Target, a DUF4298 domain-containing protein from Allobaculum: MNDFERMSAKREKKMQDLEDLSSQMSQLLDALKAGQDSLSELYDWYFNGNWLADRDYEENHPLPENQSSGIFSEDGLYNLFQTLDEQCEDLRTGLNLWQKLLNPNDSK

Starting nanobody: QVQLVESGGGLVQAGGSLRLACIASGRTSDIKNMAWFRQAPGKEREFVAAIILIFRREYYGESVKGRFTISRDNAKNTVYLQMNRLKPEDTAVYFCAATVPKRPSVRLPEQWDFWGQGTQVTVSS

The predicted pose of the binder on its target:
């Protein structure tokens, strides 16, 4: 394999990696849109709704064995909300760097 | 611990506005949520508004929704209650509350660990 063929193979691999990344970004965007109502519902139920009463009810009326109940752990939803908030900030920072690379005359 | 001091109460005519302030001192960096409750004579404390500080989410009691706004300053030590279009039914002692543990169900008074001494709001007809 000559040097041209070797460099062309490396560039082709980099292009394929970026195509895979583009596909992952599309899937993430779809998932973020699909999850908006779930996030809003769980936020309101936990903080403003009947979460405490529902947890107390579940203690006396346990869910079926094959039904998960992690939503009733003391800190589970709170920690998830915090993780999502941190991940959203990390994504914002990473996307700003990407936009700078793609649009070098627009970055500030 | 955490100490809370309310200010801004007073006498106002119906239709008027007041802005309450709650200044926190002590271990204020540990505060997770802050709220306003009110208590009229002979009644239980009623939830008015809450703010979840880390997530910047606000919740309101049904009787004040659209008229009252809870907010915080950038220093995160002071929470405000802007009260617009006041009614005689808003007459009460207003209490600031704070919690340090991660607490759900913020409308319930028992979910709050620290309370101010209260400030009187009187709305005349």
């Amino acid at each position: 394999m000559n040097d041209f063929e070797r460099m062309s193979a490396k560039r082709e691999k980099k292009m394929q990696d970026l195509e895979d990344l583009s596909s992952q970004m599309s899937q993430l965007l779809d998932a973020l849109k699909a999850g908006q109502d779930s996030l809003s519902e769980l936020y309101d139920w936990y903080f403003n709704g009947n979460w405490l009463a529902d947890r107390d009810y579940e203690e006396n009326h346990p869910l079926p064995e094959n039904q998960s109940s992690g939503i009733f752990s003391e800190d589970g939803l709170y920690n998830l909300f915090q993780t999502l908030d941190e991940q959203c900030e990390d994504l914002r920072t990473g996307l700003n760097l990407w936009q700078k690379l793609l649009n070098p005359n627009d970055s500030k | 611990q955490v100490q809370l001091v309310e200010s801004g109460g007073g006498l106002v005519q119906a239709g008027g506005s007041l802005r309450l302030a709650c200044i926190a001192s002590g271990r204020t960096s540990d505060i997770k949520n802050m709220a306003w409750f009110r208590q009229a004579p002979g009644k239980e404390r009623e939830f008015v508004a809450a703010i979840i500080l880390i997530f910047r989410r606000e919740y309101y009691g049904e009787s004040v929704k659209g008229r009252f706004t809870i907010s915080r300053d950038n220093a995160k030590n002071t929470v405000y209650l802007q009260m617009n279009r006041l009614k005689p039914e808003d007459t009460a002692v207003y209490f600031c509350a704070a919690t340090v543990p991660k607490r759900p169900s913020v409308r319930l008074p028992e979910q709050w660990d620290f309370w101010g001494q209260g400030t009187q709001v009187t709305v005349s007809s």

The site is mostly helical and spans two target stretches, L39 to A53 and D75 to C88, mixing aromatic side chains with acids and amides. Numbering is sequential along each chain, not by an antibody scheme, and residues belong to the nanobody unless marked as the target's. All structures and binding outcomes here are computed predictions, not measurements. Each mutant is compared with its parent, the best design so far.

## Mutant 1

Q: What does F55W+K102H+R107H, spanning CDR2 and CDR3, do?

A: Predicted affinity is essentially unchanged, so the parent stays. W55 keeps phenylalanine's largely aromatic contacts and adds a hydrogen bond to target D85. However, the histidines lose hydrogen bonds to target N79 and N48, and I54 leaves target Q82. Gains and losses may cancel.

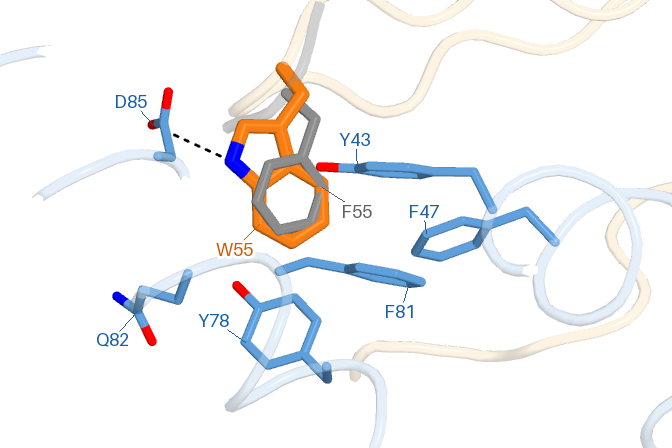
F55W, old side chain gray and new orange, with target Y43, F47, Y78, F81, Q82 and D85 in blue. Only one of the repeated predictions is pictured each time, with dashes for its possible hydrogen bonds; the text counts only contacts that most of the models share.

## Mutant 2

Q: How does P104M in CDR3 fare?

A: It is predicted to bind more weakly. Proline rests against target Y46 and W51, whereas the mutant cannot be placed reliably. The rigid ring may suit these aromatics better than flexible methionine.

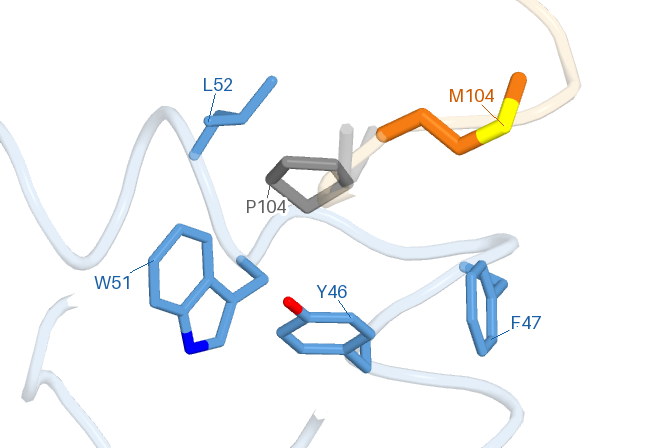
P104M beside target Y46, F47, W51 and L52.

## Mutant 3

Q: What about S105L, one position along?

A: Predicted affinity decreases. Serine hydrogen-bonds to the backbone of target Y46, F47 and L52; leucine yields no dependable model. A branched, nonpolar side chain probably fits poorly among these polar groups.

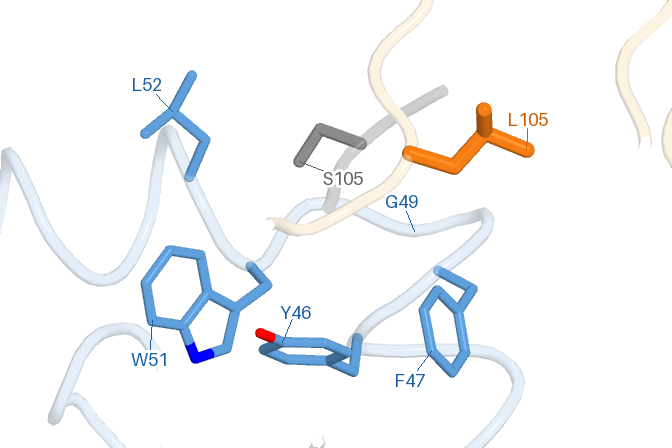
S105L near target Y46, F47 and L52.

## Mutant 4

Q: What follows from P101E in CDR3?

A: It is predicted to bind far more tightly and becomes the parent. Neither residue touches the target steadily, and R57 and Y59 lose their polar links to target D44, so the contacts do not explain the gain.

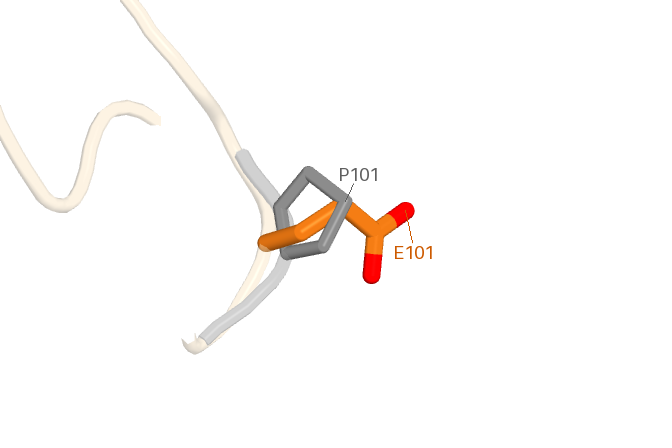
P101E, with no target residue close enough to draw.

## Mutant 5

Q: How does V106P in CDR3 compare?

A: It is far inferior by the score. Valine lies against target F47, and their backbones share a hydrogen bond. Proline lacks an amide hydrogen and restricts the backbone, which may disrupt that pairing, though its placement is uncertain.

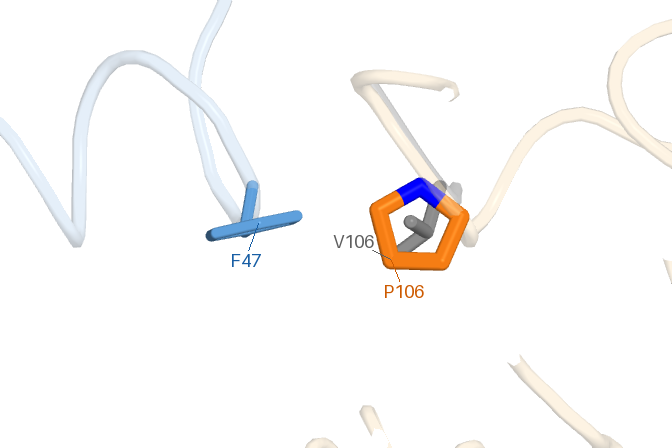
V106P beside target F47.

## Mutant 6

Q: What happens with L53D+S105Q+R107G, across CDR2 and CDR3?

A: Predicted affinity increases greatly, and all three edits carry forward. Q105 keeps serine's hydrogen bonds and adds others to the backbone of target G49 and W51, plausibly through its longer reach. G107 gives up bonds to target N48.

Where leucine had no steady contact, D53 grazes target Y78 and D85. Its neighbours rearrange: I52 and I54 gain target Y43, and I54 gains target Y78, while F55 leaves target F47, Y78 and F81. This mutant alone cannot apportion the credit.

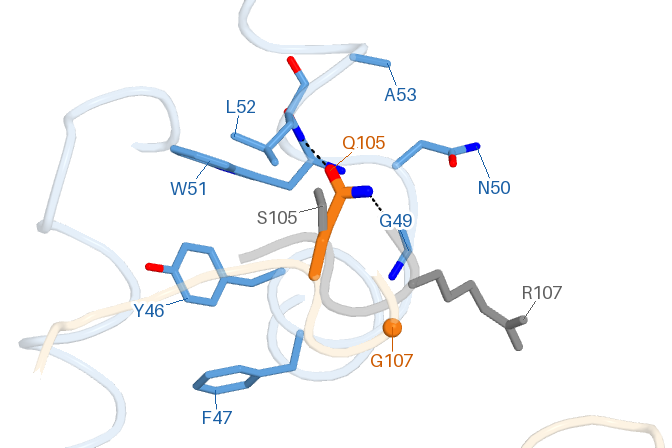
S105Q+R107G with target Y46, F47 and G49 through A53.

## Mutant 7

Q: What is the effect of R57W in CDR2?

A: It is predicted to diminish binding sharply. In this parent, R57 lies against target Y43 and again forms a salt bridge with target D44. Tryptophan gives no trustworthy pose; lost charge and added bulk could both matter.

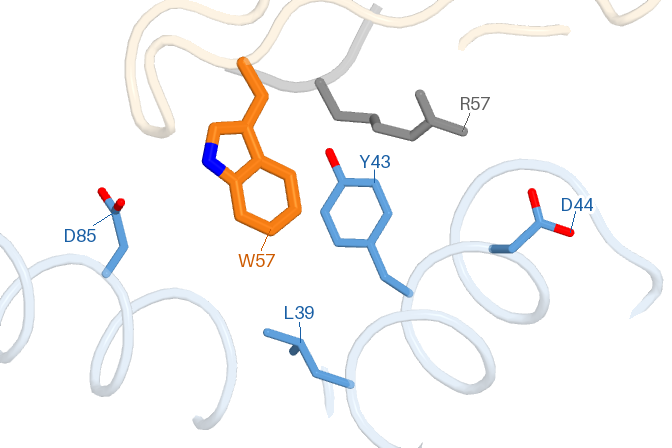
R57W near target L39, Y43, D44 and D85.

## Mutant 8

Q: How does K32S+Y59L+P104K, one edit per CDR, perform?

A: It is predicted to bind much more weakly. K32 only brushes target Y78, but Y59 hydrogen-bonds to target D44 amid aromatic contacts, and P104 nestles against target Y46, W51 and L52. Losing those rings is a plausible cause, but the mutant's contacts are unresolved.

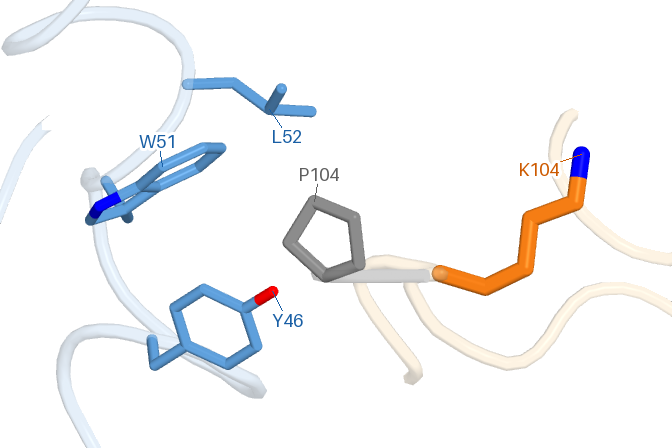
P104K beside target Y46, W51 and L52.

## Mutant 9

Q: What does the CDR2 reversion D53L do alone?

A: Predicted affinity decreases steeply. The light contact with target Y78 and D85 disappears, I52 and I54 lose their recent gains, and F55 returns to its former aromatic partners. This isolates D53 as important, probably for how the loop sits rather than for its own contacts.

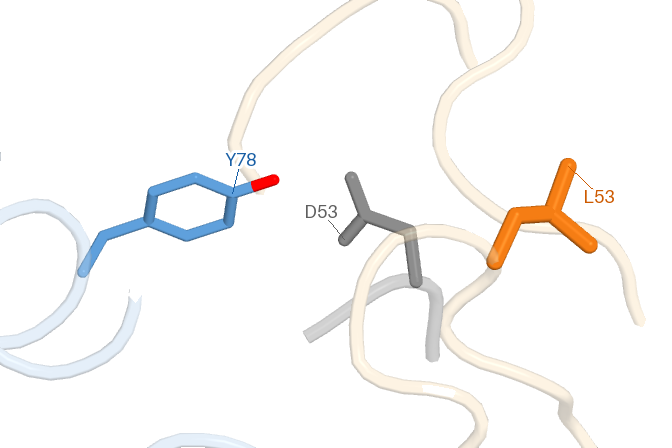
D53L near target Y78.

## Mutant 10

Q: Where does Q105W in CDR3 land?

A: By the score, it is far inferior. Glutamine hydrogen-bonds along the target backbone between Y46 and L52, while tryptophan finds no reliable placement. Its rigid rings probably cannot replace a slender amide.

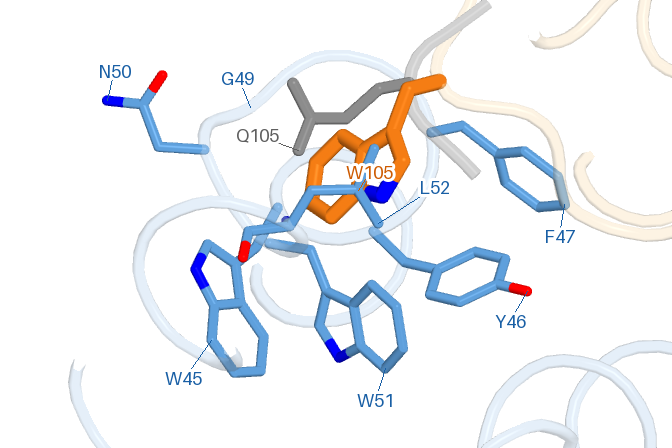
Q105W laid onto the parent's pose, with target Y46, F47, W51 and L52.

## Mutant 11

Q: And D53L+V100L+W112Y, in CDR2 and CDR3?

A: The combination is predicted to be very harmful. Positions 100 and 112 have no steady target contact before or after. With L53, I52 and I54 again lose target Y43, so that edit could account for the decline.

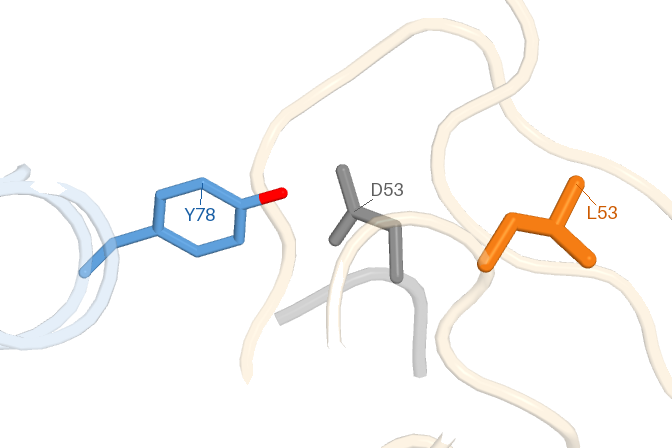
D53L beside target Y78.

## Mutant 12

Q: What does F55Y in CDR2 change?

A: Much weaker binding is predicted. F55 now sits among target L39, Y43, L84, D85 and C88, with a backbone hydrogen bond to that aspartate. Tyrosine cannot be modelled confidently; this largely nonpolar pocket may not accommodate its hydroxyl.

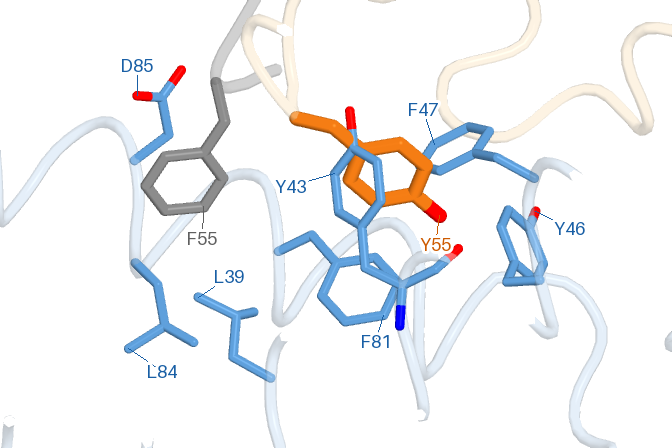
F55Y laid onto the parent's pose, with target L39, Y43, L84 and D85.

## Mutant 13

Q: How about F55G?

A: Predicted affinity decreases greatly. Glycine only skims target Y43 and D85, and I52 and Y59 lose target Y43. A new hydrogen bond from R57 to target S40 apparently cannot compensate for the vacated pocket.

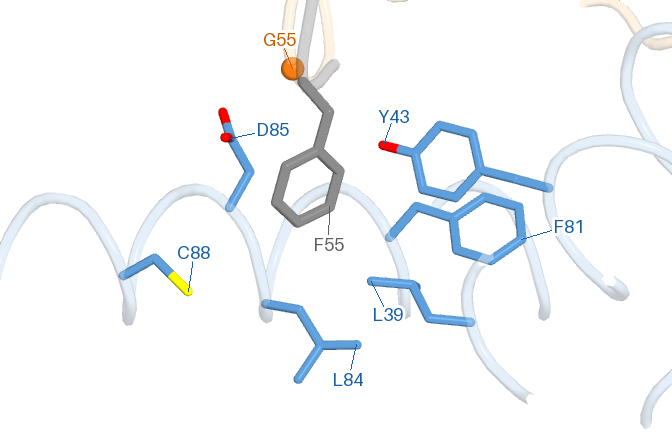
F55G among target L39, Y43, L84, D85 and C88.

## Mutant 14

Q: And F55E?

A: This edit is predicted to diminish binding severely. Phenylalanine's pocket contacts give way to an uncertain pose. Burying a carboxylate beside target D85 would probably be costly.

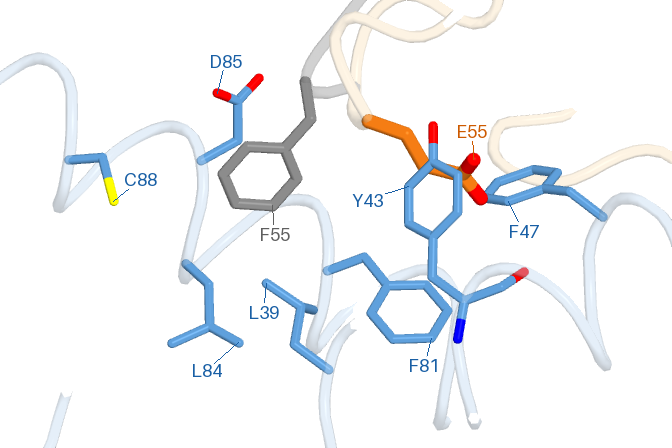
F55E laid onto the parent's pose, with target L39, Y43, D85 and C88.

## Mutant 15

Q: What comes of R57N+Y59S+P104F, in CDR2 and CDR3?

A: It is predicted to bind far more weakly. The edits shorten both partners of target D44 and enlarge the residue facing target Y46 and W51. No dependable structure emerges, and no single edit can be blamed.

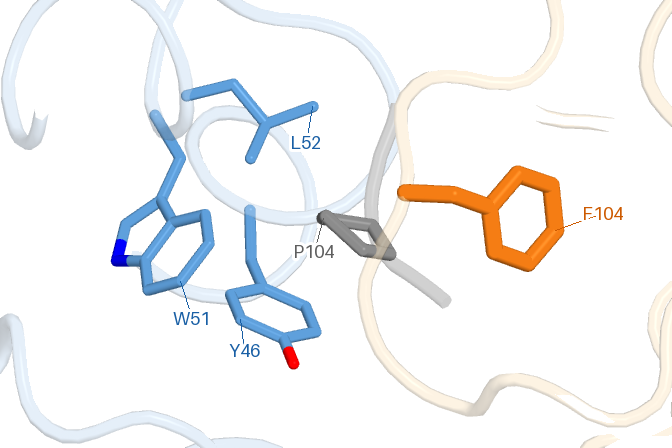
P104F beside target Y46, W51 and L52.

## Mutant 16

Q: How does F55G+R57F+Q105Y, in the same loops, fare?

A: It is greatly inferior by the score. The pocket-filling ring, the charge facing target D44 and the backbone-binding amide all go, leaving no credible pose. F55G was costly alone and might suffice.

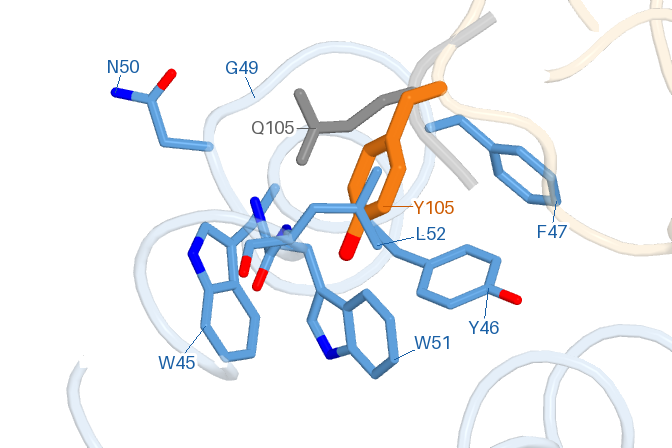
Q105Y laid onto the parent's pose, with target Y46, F47, W51 and L52.

## Mutant 17

Q: What about D53A+I54K+K102V, also in CDR2 and CDR3?

A: A large decrease in affinity is predicted. Besides removing D53, the edits put a charge where I54 meets target Y78 and F81, and remove the lysine that hydrogen-bonds to target N79. Any could contribute; the new contacts are uncertain.

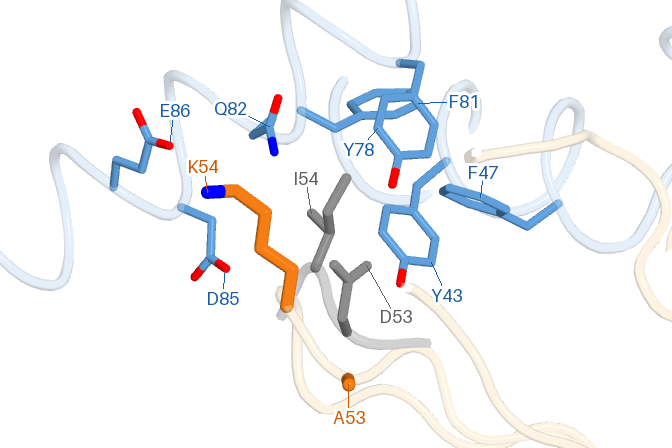
D53A+I54K laid onto the parent's pose, with target Y43, Y78, F81 and D85.

## Mutant 18

Q: What does R57T+Y59W+K102W do in those loops?

A: It is predicted to be strongly harmful. T57 hydrogen-bonds to target Y43, both tryptophans keep aromatic contacts, and R56 gains a salt bridge to target D85. Yet the polar bonds to target D44 and N79 vanish, along with some CDR2 packing, and these losses seem to dominate.

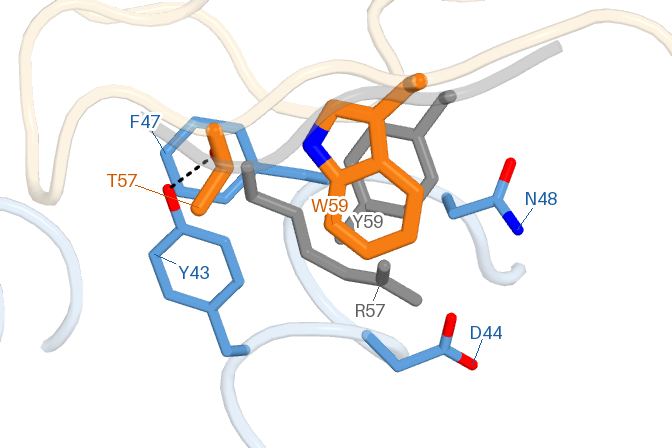
R57T+Y59W with target Y43, D44, F47 and N48.

## What the target wants

The best design is mutant 6, carrying L53D+P101E+S105Q+R107G and predicted to bind far more tightly than the start: QVQLVESGGGLVQAGGSLRLACIASGRTSDIKNMAWFRQAPGKEREFVAAIIDIFRREYYGESVKGRFTISRDNAKNTVYLQMNRLKPEDTAVYFCAATVEKRPQVGLPEQWDFWGQGTQVTVSS

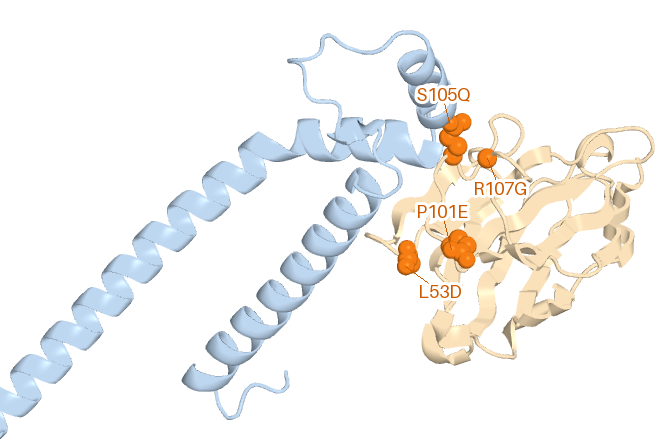
The final complex, target pale blue and nanobody pale orange, with side chains that differ from the start as orange spheres.

In CDR2, the predictions favor phenylalanine at 55 in the pocket by target L39, L84 and C88, and aspartate at 53, which seems to position I52 and I54 against the target's aromatics. R57 and Y59 combine packing on target Y43 with polar bonds to target D44.

In CDR3, they favor compact P104 against target Y46 and W51, a slim polar residue such as glutamine at 105, and V106 pairing with the backbone of target F47. E101 is favored without any steady contact. K102 reaches target N79, but like I54 and Y59 it is edited only in combinations, so its individual worth is less certain.

The predictions disfavor tyrosine, glycine or glutamate at 55, leucine at 53, tryptophan at 57, methionine at 104, bulky hydrophobic residues at 105 and proline at 106.